# An antibody Fv against the ATP synthase epsilon chain

The starting design is an antibody Fv that sits with loops from both chains across the strands and connecting loops of its target, the ATP synthase epsilon chain of a Bacillota bacterium. Every structure and binding effect described here is predicted by computation, not measured.

Target: MGSLRLRIVTPHQELLDDNVEMVILPGSEGELGVYPGHIPLVTTLRDGEIQAGKGEKERRFRVSGSWAKISSEQVIVLAREAELLDGVNR

Starting design: VH: QVQLKESGPGLVAPSQSLSITCTVSGFSLTSYFVSWIRQPPGKGLEWLGVIFWNGFTAYNSAFLSRLSISKDNSKSQVFLKMNSLQTDDTAIYYCVRGGSDDEYVWGAGTTVTVSS VL: DVLMTQTPLSLPVSLGDQASISCRSSQSLDSDISGAYLEWYLQKPGQSPQLLIYKASNRASGVPDRFSGSGSGTDFTLKINRVEAEDLGLYYCFQGLYPPYTFGGGTKLEIK

Here is the predicted structure of the unmutated complex.
């Protein structure tokens, strides 16, 4: 099934450019799960968290003011603000 | 000192394409984003789109099908291209440097008239 | 799209008056980290817009302290203490959080 290239970009930096097995986005109408092979979609996101991958390699990002460009092999998130959340068990 | 200068065609016939160049100085295009904003005669301001430091773009959905923004970092230039012009595309077009929201710096604007 | 509603549309004043302009957004402009992404601009006749206030309440460099901004969430106010002739023109609020970024409809500050 391959992987999904996920890029999270703000006006100042690229927080992530990595291959992940899936991503969960805070879609305006509810959580949107994206796996490789997803149909093309350009959508706004509500403020919330992005889950990049799952299991031990899972990372979470807080985003505000963003939208996503989704294709079968890539997801690009353009966010006004984004930050990597401390994802280590605490 | 930060400056942005727009250079465009002045007069364009309906259905033709618009190309405007924004030449910047005093900052690097690899460190800031640049937005395009227009102002039709006697009307308010309308945000068209943005190009980020890394070259990614985002567009106002009303213009998505006919608007393209690009840049050349080494020449310190940002480009606006808009297809299928109509008379209501007559406006002053501005390029605007932004960043972390501290302060935006505007160009002087260039007037584009789409002849009826 | 975030709708930005300015009131009043026209604000006639005498020099030396206090002026107050309201901007309301259709959704909150507060961010968790950076405060509100609300800016105020003045456009004098024949000029490009110039930034007055950013983050709802911070004066941009070189802006006189007779300009002040306040508000949060969806309701914002620009105040001008003792209007001077150089303050006349069109005022716009602007939200820079949610694309497409949007401006208010403008308020014309003019002499009675």
């Amino acid at each position: 099934m391959g992987s999904l290239r996920l890029r999270i970009v703000t006006p100042h930096q690229e927080l992530l450019d990595d291959n992940v097995e899936m991503v969960i986005l805070p879609g305006s109408e509810g959580e949107l799960g994206v796996y490789p092979g997803h149909i093309p979609l350009v959508t706004t996101l509500r403020d919330g968290e992005i889950q990049a991958g799952k299991g031990e390699k899972e990372r979470r990002f807080r985003v505000s003011g963003s939208w996503a460009k989704i294709s079968s092999e890539q997801v690009i998130v353009l966010a006004r603000e984004a930050e990597l959340l401390d994802g280590v068990n605490r | 000192q930060v400056q942005l200068k727009e250079s465009g065609p002045g007069l364009v016939a309906p259905s033709q394409s618009l190309s405007i160049t924004c030449t910047v100085s005093g900052f690097s295009l690899t460190s800031y984003f640049v937005s395009w904003i227009r102002q039709p005669p006697g009307k308010g301001l309308e945000w068209l789109g943005v190009i980020f430091w890394n070259g990614f773009t985002a567009y106002n959905s009303a213009f998505l099908s006919r608007l393209s923004i690009s840049k050349d970092n080494s020449k310190s230039q940002v480009f606006l291209k808009m297809n299928s012009l109509q008379t209501d595309d007559t406006a002053i077009y501005y390029c605007v440097r932004g960043g972390s929201d501290d302060e935006y710096v505007w160009g002087a604007g260039t007037t584009v008239t789409v002849s009826s | 799209d975030v709708l930005m509603t300015q009131t009043p549309l026209s604000l006639p004043v005498s020099l030396g008056d206090q002026a107050s302009i309201s901007c309301r957004s259709s959704q909150s402009l507060d961010s968790d980290i950076s405060g509100a992404y609300l800016e105020w601009y003045l456009q004098k006749p024949g000029q490009s817009p110039q930034l007055l206030i950013y983050k709802a309440s911070n004066r941009a460099s070189g802006v006189p302290d007779r300009f002040s901004g306040s508000g949060s969430g969806t309701d914002f106010t620009l105040k001008i203490n003792r209007v001077e002739a150089e303050d006349l023109g069109l005022y716009y609020c602007f939200q820079g959080l949610y694309p497409p970024y949007t401006f208010g409809g403008g308020t014309k500050l003019e002499i009675k």

HC and LC denote the antibody's heavy and light chains, each numbered sequentially. In HC CDR2, the aromatic residues F52, W53 and F56 cover much of the target from R7 to E14, along with target I76 and L78. LC CDR1 faces the charged target residues R62, R80, E81 and E83, while LC CDR3 reaches target D47, G65 and W67. Each round is compared with the parent sequence, the best design up to that point.

## Loops of both chains

Round 1 combines HC F33A, F52Y, N54D and D101L, and the variant is predicted to bind far worse. In the parent sequence both phenylalanines rest against target P11, HC N54 grazes target V9 and E14, and HC D101 has no steady partner. Losing a ring beside target P11 or placing an acid near target E14 could be costly, but the variant cannot be placed reliably and no single change can be blamed.

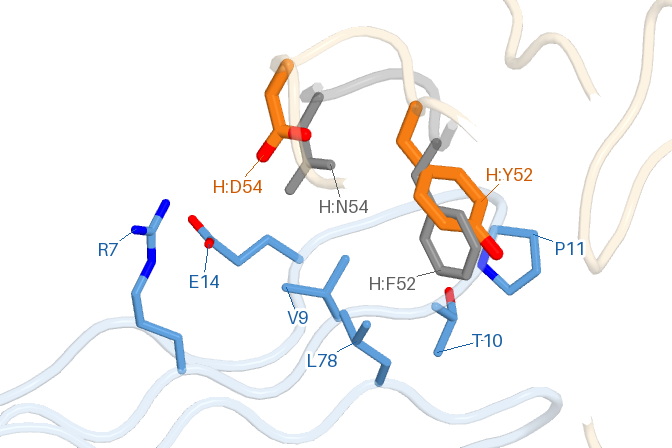
HC F52Y and N54D laid onto the parent's pose near target V9, T10, P11 and E14, with old side chains gray, new ones orange and target residues blue. Dashes in these pictures mark polar contacts in a single prediction; the text counts only contacts that most of the models share.

Round 2 tries LC I33Y in CDR1, and predicted binding is much worse. The isoleucine lies against target E83. A larger ring may be hard to accommodate in this version of the loop, though the model offers no dependable pose to show it.

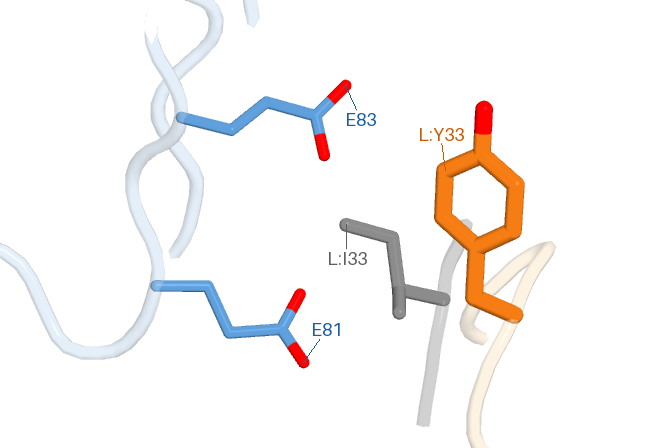
LC I33Y laid onto the parent's pose, beside target E81 and E83.

Round 3, HC D101P with LC I33F, Y37F and Y98F, is predicted to bind worse. In the parent sequence, LC Y37 hydrogen-bonds to target E81 and LC Y98 to target D47. Phenylalanine has no hydroxyl to offer these acids, which is a plausible cost. The variant's placement is uncertain, however, and the other changes may contribute.

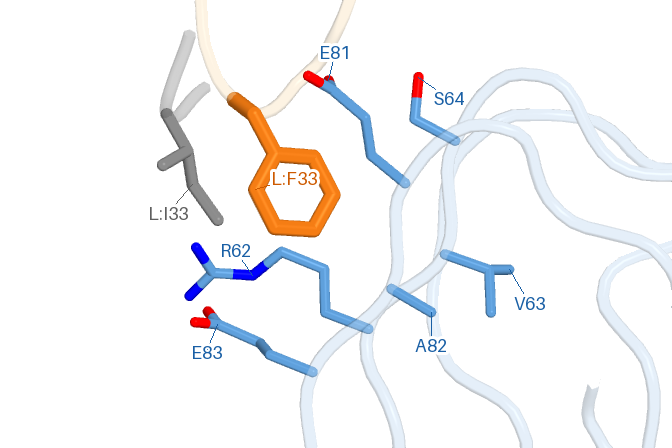
LC I33F with target R62, V63, E81 and E83.

In round 4, LC Y101R in CDR3 makes predicted binding far worse. The tyrosine only brushes target R80. An arginine here might repel that residue, but there is no trustworthy pose to check this against. The starting design remains the parent sequence.

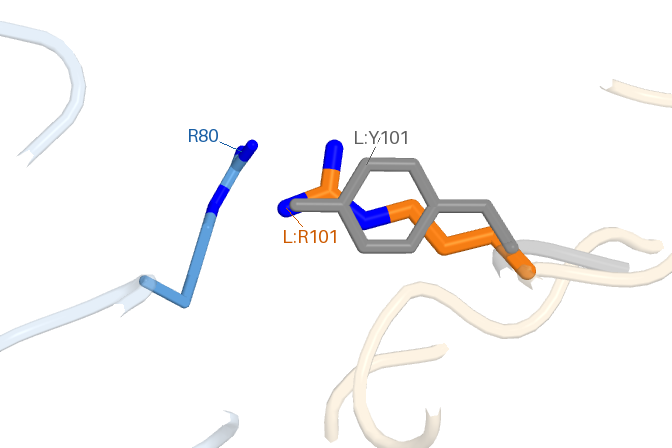
LC Y101R laid onto the parent's pose, near target R80.

## LC CDR1 and its surroundings

Round 5 tries LC D32I, which is predicted to bind better. The aspartate's salt bridge to target R62 gives way to isoleucine packing against target R62 and D47, and neighbouring LC I33 gains contact with target R62 and V63. An exposed salt bridge often yields little, because both charges must shed water to form it. Closer packing and the removal of an acid near target D47 may outweigh its loss. The change is carried forward.

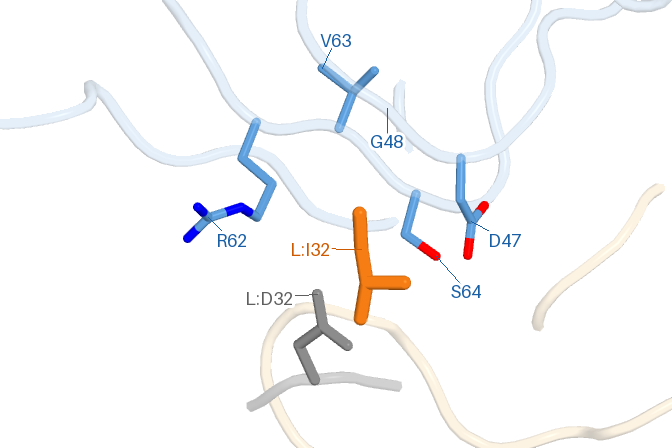
LC D32I among target D47, R62, V63 and S64.

With LC Y37W, round 6 improves predicted binding, and the tryptophan joins the parent sequence. Like the tyrosine, it lies against target R80 and E81 and hydrogen-bonds to E81, as an indole offers both a broad face and a donor. The new contacts appear elsewhere: HC F33 meets target R80, LC S31 bonds to target S64, and the LC I32 backbone bonds to target D47. The larger ring may settle the surrounding loops into a closer fit.

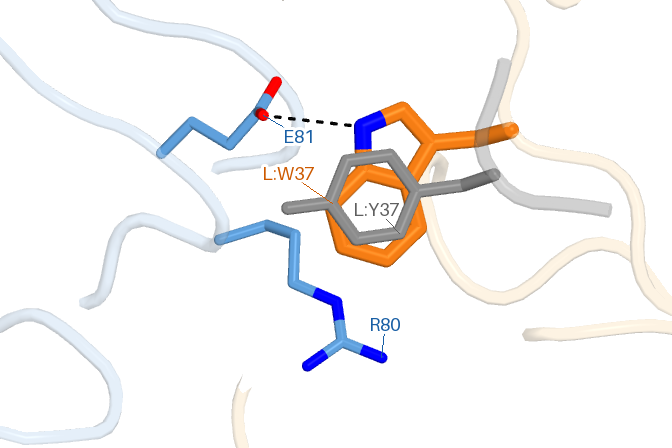
LC Y37W beside target R80 and E81.

Round 7 makes LC I33Y in this new background and is predicted to bind worse. The isoleucine contacts target R62, V63 and E81 through E83, whereas the tyrosine only leans on E81 and bonds to the A82 backbone. HC S100 and LC I32 gain contacts, but hydrogen bonds are lost from HC G99 to target R80, HC E103 to target H12, and LC S31 to target S64. The ring seems to shift the wider interface, and it is not kept.

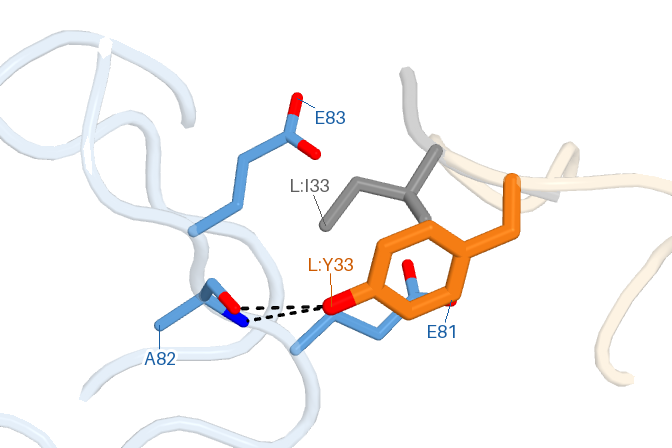
LC I33Y near target E81, A82 and E83, with the old binder laid onto the new pose.

Round 8, LC D30N, leaves predicted binding about the same. Acid and amide alike only skim target D47, so the charge appears to matter little here. The parent sequence stays as it is.

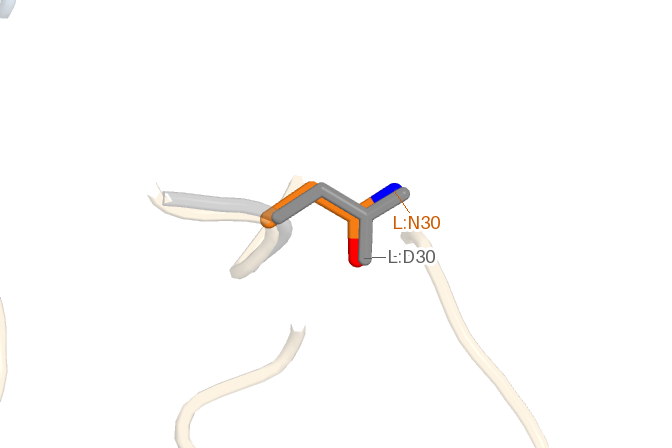
LC D30N, with no target residue close enough to draw.

Round 9 joins HC F33L with LC D30N, I33Y and G96S, and the combination is predicted to bind better. HC L33, in CDR1, keeps contact with target P11 but lets go of R80. LC Y33 now hydrogen-bonds to target E83 and rests against it, giving up the isoleucine's broader contacts, while LC I32 gains packing and a backbone bond with target E81. LC S96 preserves the CDR3 backbone bond to target R80, and LC N30 has no steady partner. HC S31 and Y32 lose their hold on target H12, and HC Y104 loses its bond to target R80.

These trades do not clearly explain the gain. Since LC I33Y alone is unfavourable and LC D30N alone is neutral, the result presumably depends on HC F33L, LC G96S or an interplay among the changes. All four are carried forward.

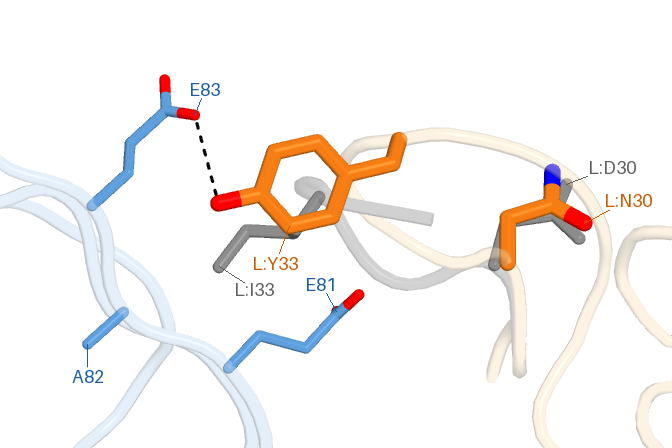
LC I33Y and D30N with target E81, A82 and E83, the old binder laid onto the new pose.

## HC CDR3 and neighbouring loops

Round 10 brings HC Y59E and Y104A together with LC Y33R and Y101R, and predicted binding is far worse. Among the replaced tyrosines, LC Y33 bonds to target E83 and LC Y101 lies against target W67, while HC Y59 and Y104 lightly touch target W67 and R80 respectively. No reliable pose emerges. LC Y101R is a suspect after round 4, but its share cannot be separated here.

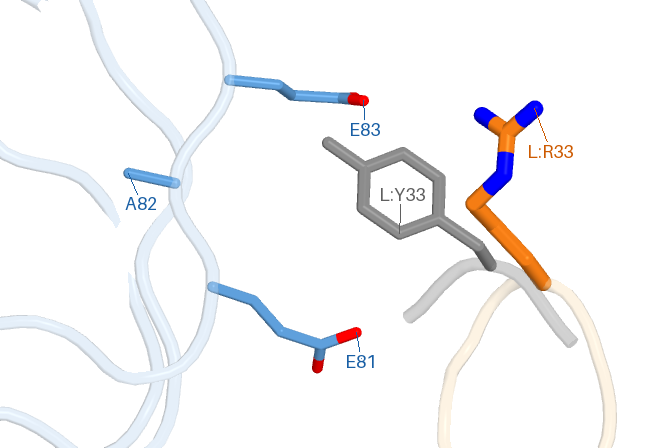
LC Y33R laid onto the parent's pose, near target E81, A82 and E83.

Round 11 makes HC S100D in CDR3, with essentially no change in predicted binding. Aspartate keeps the serine's hydrogen bond to target H12 and adds some packing against it. Either small polar side chain seems adequate, and the parent sequence retains serine.

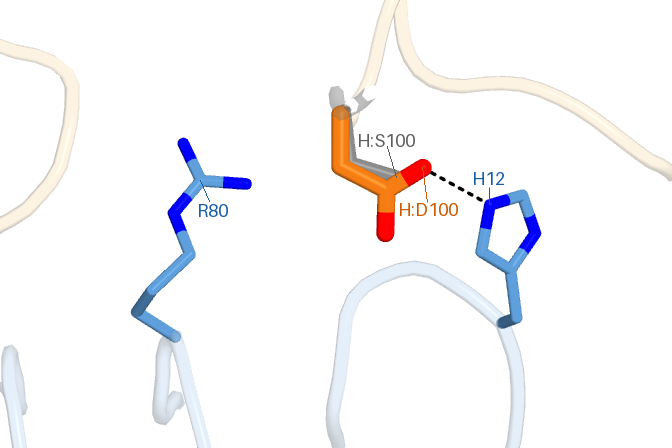
HC S100D with target H12 and R80.

In round 12, HC L33F, S100Y and E103D with LC S96E give a variant predicted to bind much worse. Locally the contacts look attractive. HC F33 regains target R80, HC Y100 covers target P11 and H12 and bonds to the R80 backbone, HC D103 bonds to target H12, and LC E96 forms a salt bridge with target R80. Farther off, LC P99 loses target G65 and LC Y101 loses target W67. Extra bulk around target R80 may lever LC CDR3 away, and the set is dropped.

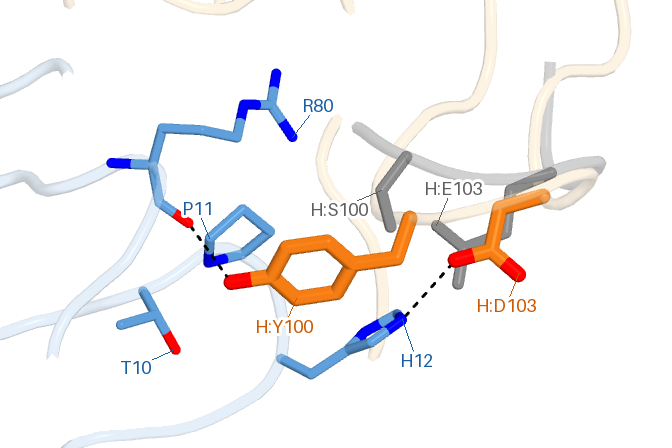
HC S100Y and E103D near target P11, H12 and R80.

Round 13 tests HC F52I, A58S and G99R with LC Y33K, and predicted binding falls sharply. HC I52 touches target P11 in place of the phenylalanine's V9, T10 and L78, and HC S58 loses target W67. HC R99 trades a backbone bond to target R80 for contact with H12. LC K33 hardly reaches target E81 or E83 despite its complementary charge. Although HC Y104 and LC I32 gain contacts, HC W47, HC F56 and LC P99 each lose one, suggesting a loosened hydrophobic patch.

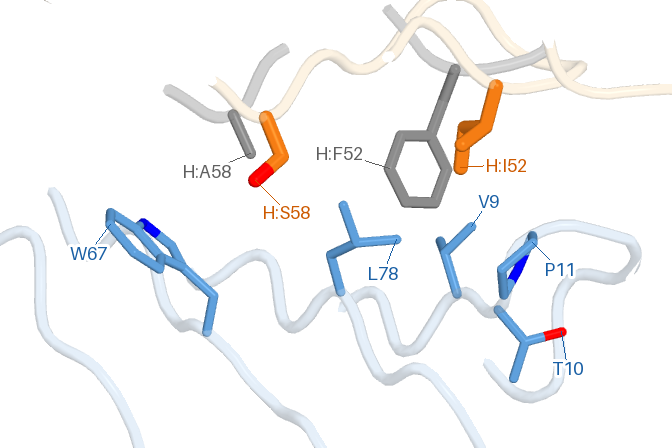
HC F52I and A58S with target V9, P11, W67 and L78.

Round 14, made of HC T57D, A58L and Y104F with LC S31R, is predicted to bind far worse. HC L58 still meets target W67, and HC positions 57 and 104 remain marginal. LC R31 gives up the serine's hydrogen bond to target E81, and LC Y101 comes off target W67. Larger residues may fit poorly at HC 58 or LC 31, but these modest contact differences do not fully explain so large a drop. The round 9 design remains the parent sequence.

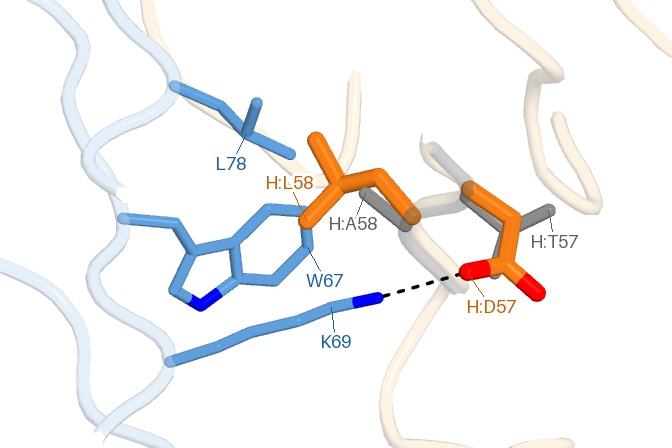
HC A58L and T57D near target W67, K69 and L78.

## LC CDR3 and CDR1

Round 15 tries LC P100T, and predicted binding worsens. Neither residue makes steady contact with the target, yet HC W47, LC P99 and LC Y101 all lose target W67. Proline restricts the backbone, so it probably holds CDR3 in a shape that presents its neighbours to that tryptophan. The proline stays.

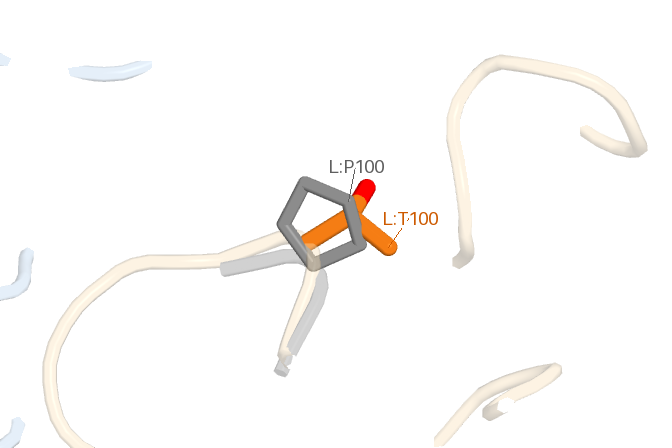
LC P100T, with no target residue near enough to show.

Round 16 combines HC E103D with LC I32L, Y33F and W37Y, and is predicted to bind worse. The shorter HC D103 no longer holds target H12, and LC F33 touches target E81 and E83 but lacks the hydrogen bond to E83. LC L32 adds contact with target V63 and S64. LC Y37 keeps the tryptophan's partners, though it reverses the favourable change of round 6. Each change is conservative, but their costs may add up, and none is kept.

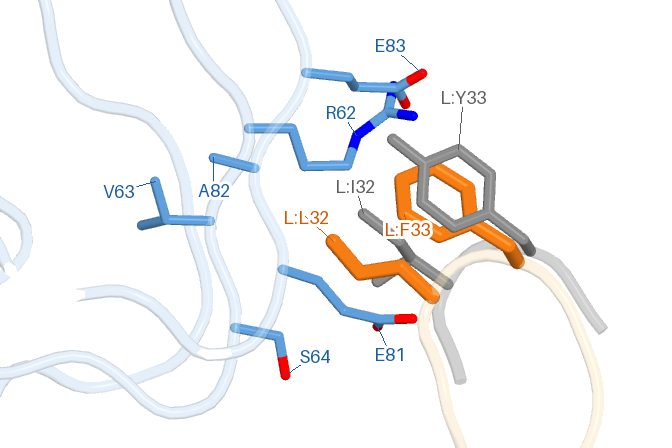
LC I32L and Y33F among target R62, S64, E81 and E83.

## The HC CDR2 aromatics

In round 17, HC F56M is predicted to bind worse. Methionine reaches the same target residues, R7, V9, I76 and L78, while HC Y32 gains target H12 and LC Y101 loses target W67. The local contacts do not explain the result, though a flat, rigid ring may fill this surface better than a flexible chain.

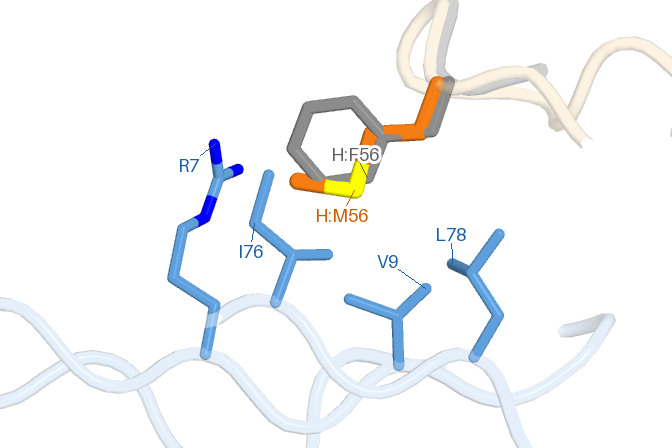
HC F56M against target R7, V9, I76 and L78.

Round 18 makes HC W53S, and predicted binding is far worse. Tryptophan spreads over target V9, P11, Q13 and E14 and hydrogen-bonds to the backbone of T10 and P11. Serine retains only the bond to P11. LC Y33 gains a bond to the target A82 backbone, but HC W47, HC F52 and LC P99 lose contacts, suggesting that the indole anchors more than its own patch. The tryptophan stays.

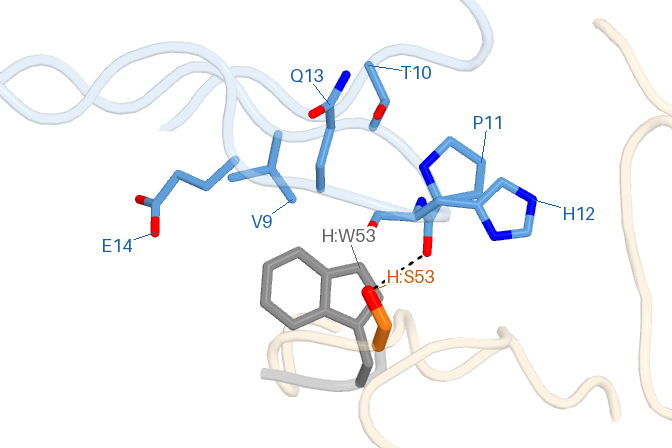
HC W53S beside target V9 through E14.

## The whole interface

The best design overall comes from round 9 and carries HC F33L with LC D30N, D32I, I33Y, Y37W and G96S. It is predicted to bind far better than the starting design, and its interface is modelled with confidence.

Final design: VH: QVQLKESGPGLVAPSQSLSITCTVSGFSLTSYLVSWIRQPPGKGLEWLGVIFWNGFTAYNSAFLSRLSISKDNSKSQVFLKMNSLQTDDTAIYYCVRGGSDDEYVWGAGTTVTVSS VL: DVLMTQTPLSLPVSLGDQASISCRSSQSLNSIYSGAWLEWYLQKPGQSPQLLIYKASNRASGVPDRFSGSGSGTDFTLKINRVEAEDLGLYYCFQSLYPPYTFGGGTKLEIK

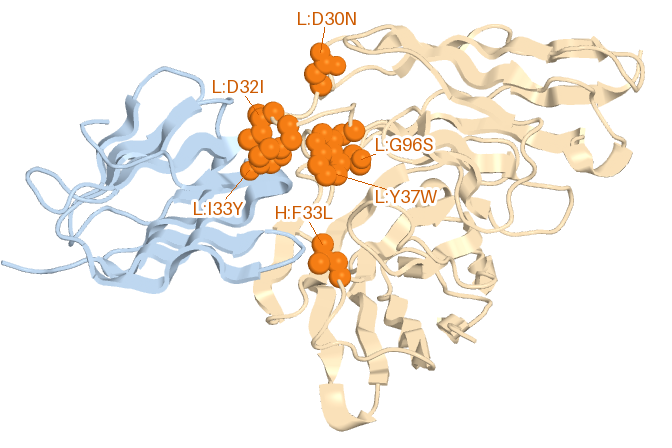
The whole final complex, with the target pale blue, the binder pale orange and side chains that differ from the start as orange spheres.

The predictions favour aromatic cover over target V9, P11, I76 and L78. Single changes support tryptophan at HC 53 and phenylalanine at HC 56, while the case for HC F52 rests on combined changes. Around target W67 they favour an intact cluster of framework HC W47, small HC A58, and LC P99 and Y101, apparently supported by LC P100.

On the target's charged side, they favour uncharged residues that pack and hydrogen-bond: isoleucine at LC 32 against target R62, tryptophan at LC 37 against target R80 and E81, and probably serine at LC 31. Backbone bonds from HC G99 and LC S96 hold target R80, and either serine or aspartate at HC 100 suits target H12. Tyrosine at LC 33 bonds to target E83, but appears in a favoured design only alongside its round 9 companions.

The predictions argue against replacing the HC CDR2 rings with smaller or more flexible side chains, removing the proline at LC 100, or putting arginine at LC 101. They also give no support to adding a charge merely because an opposite one lies nearby on the target.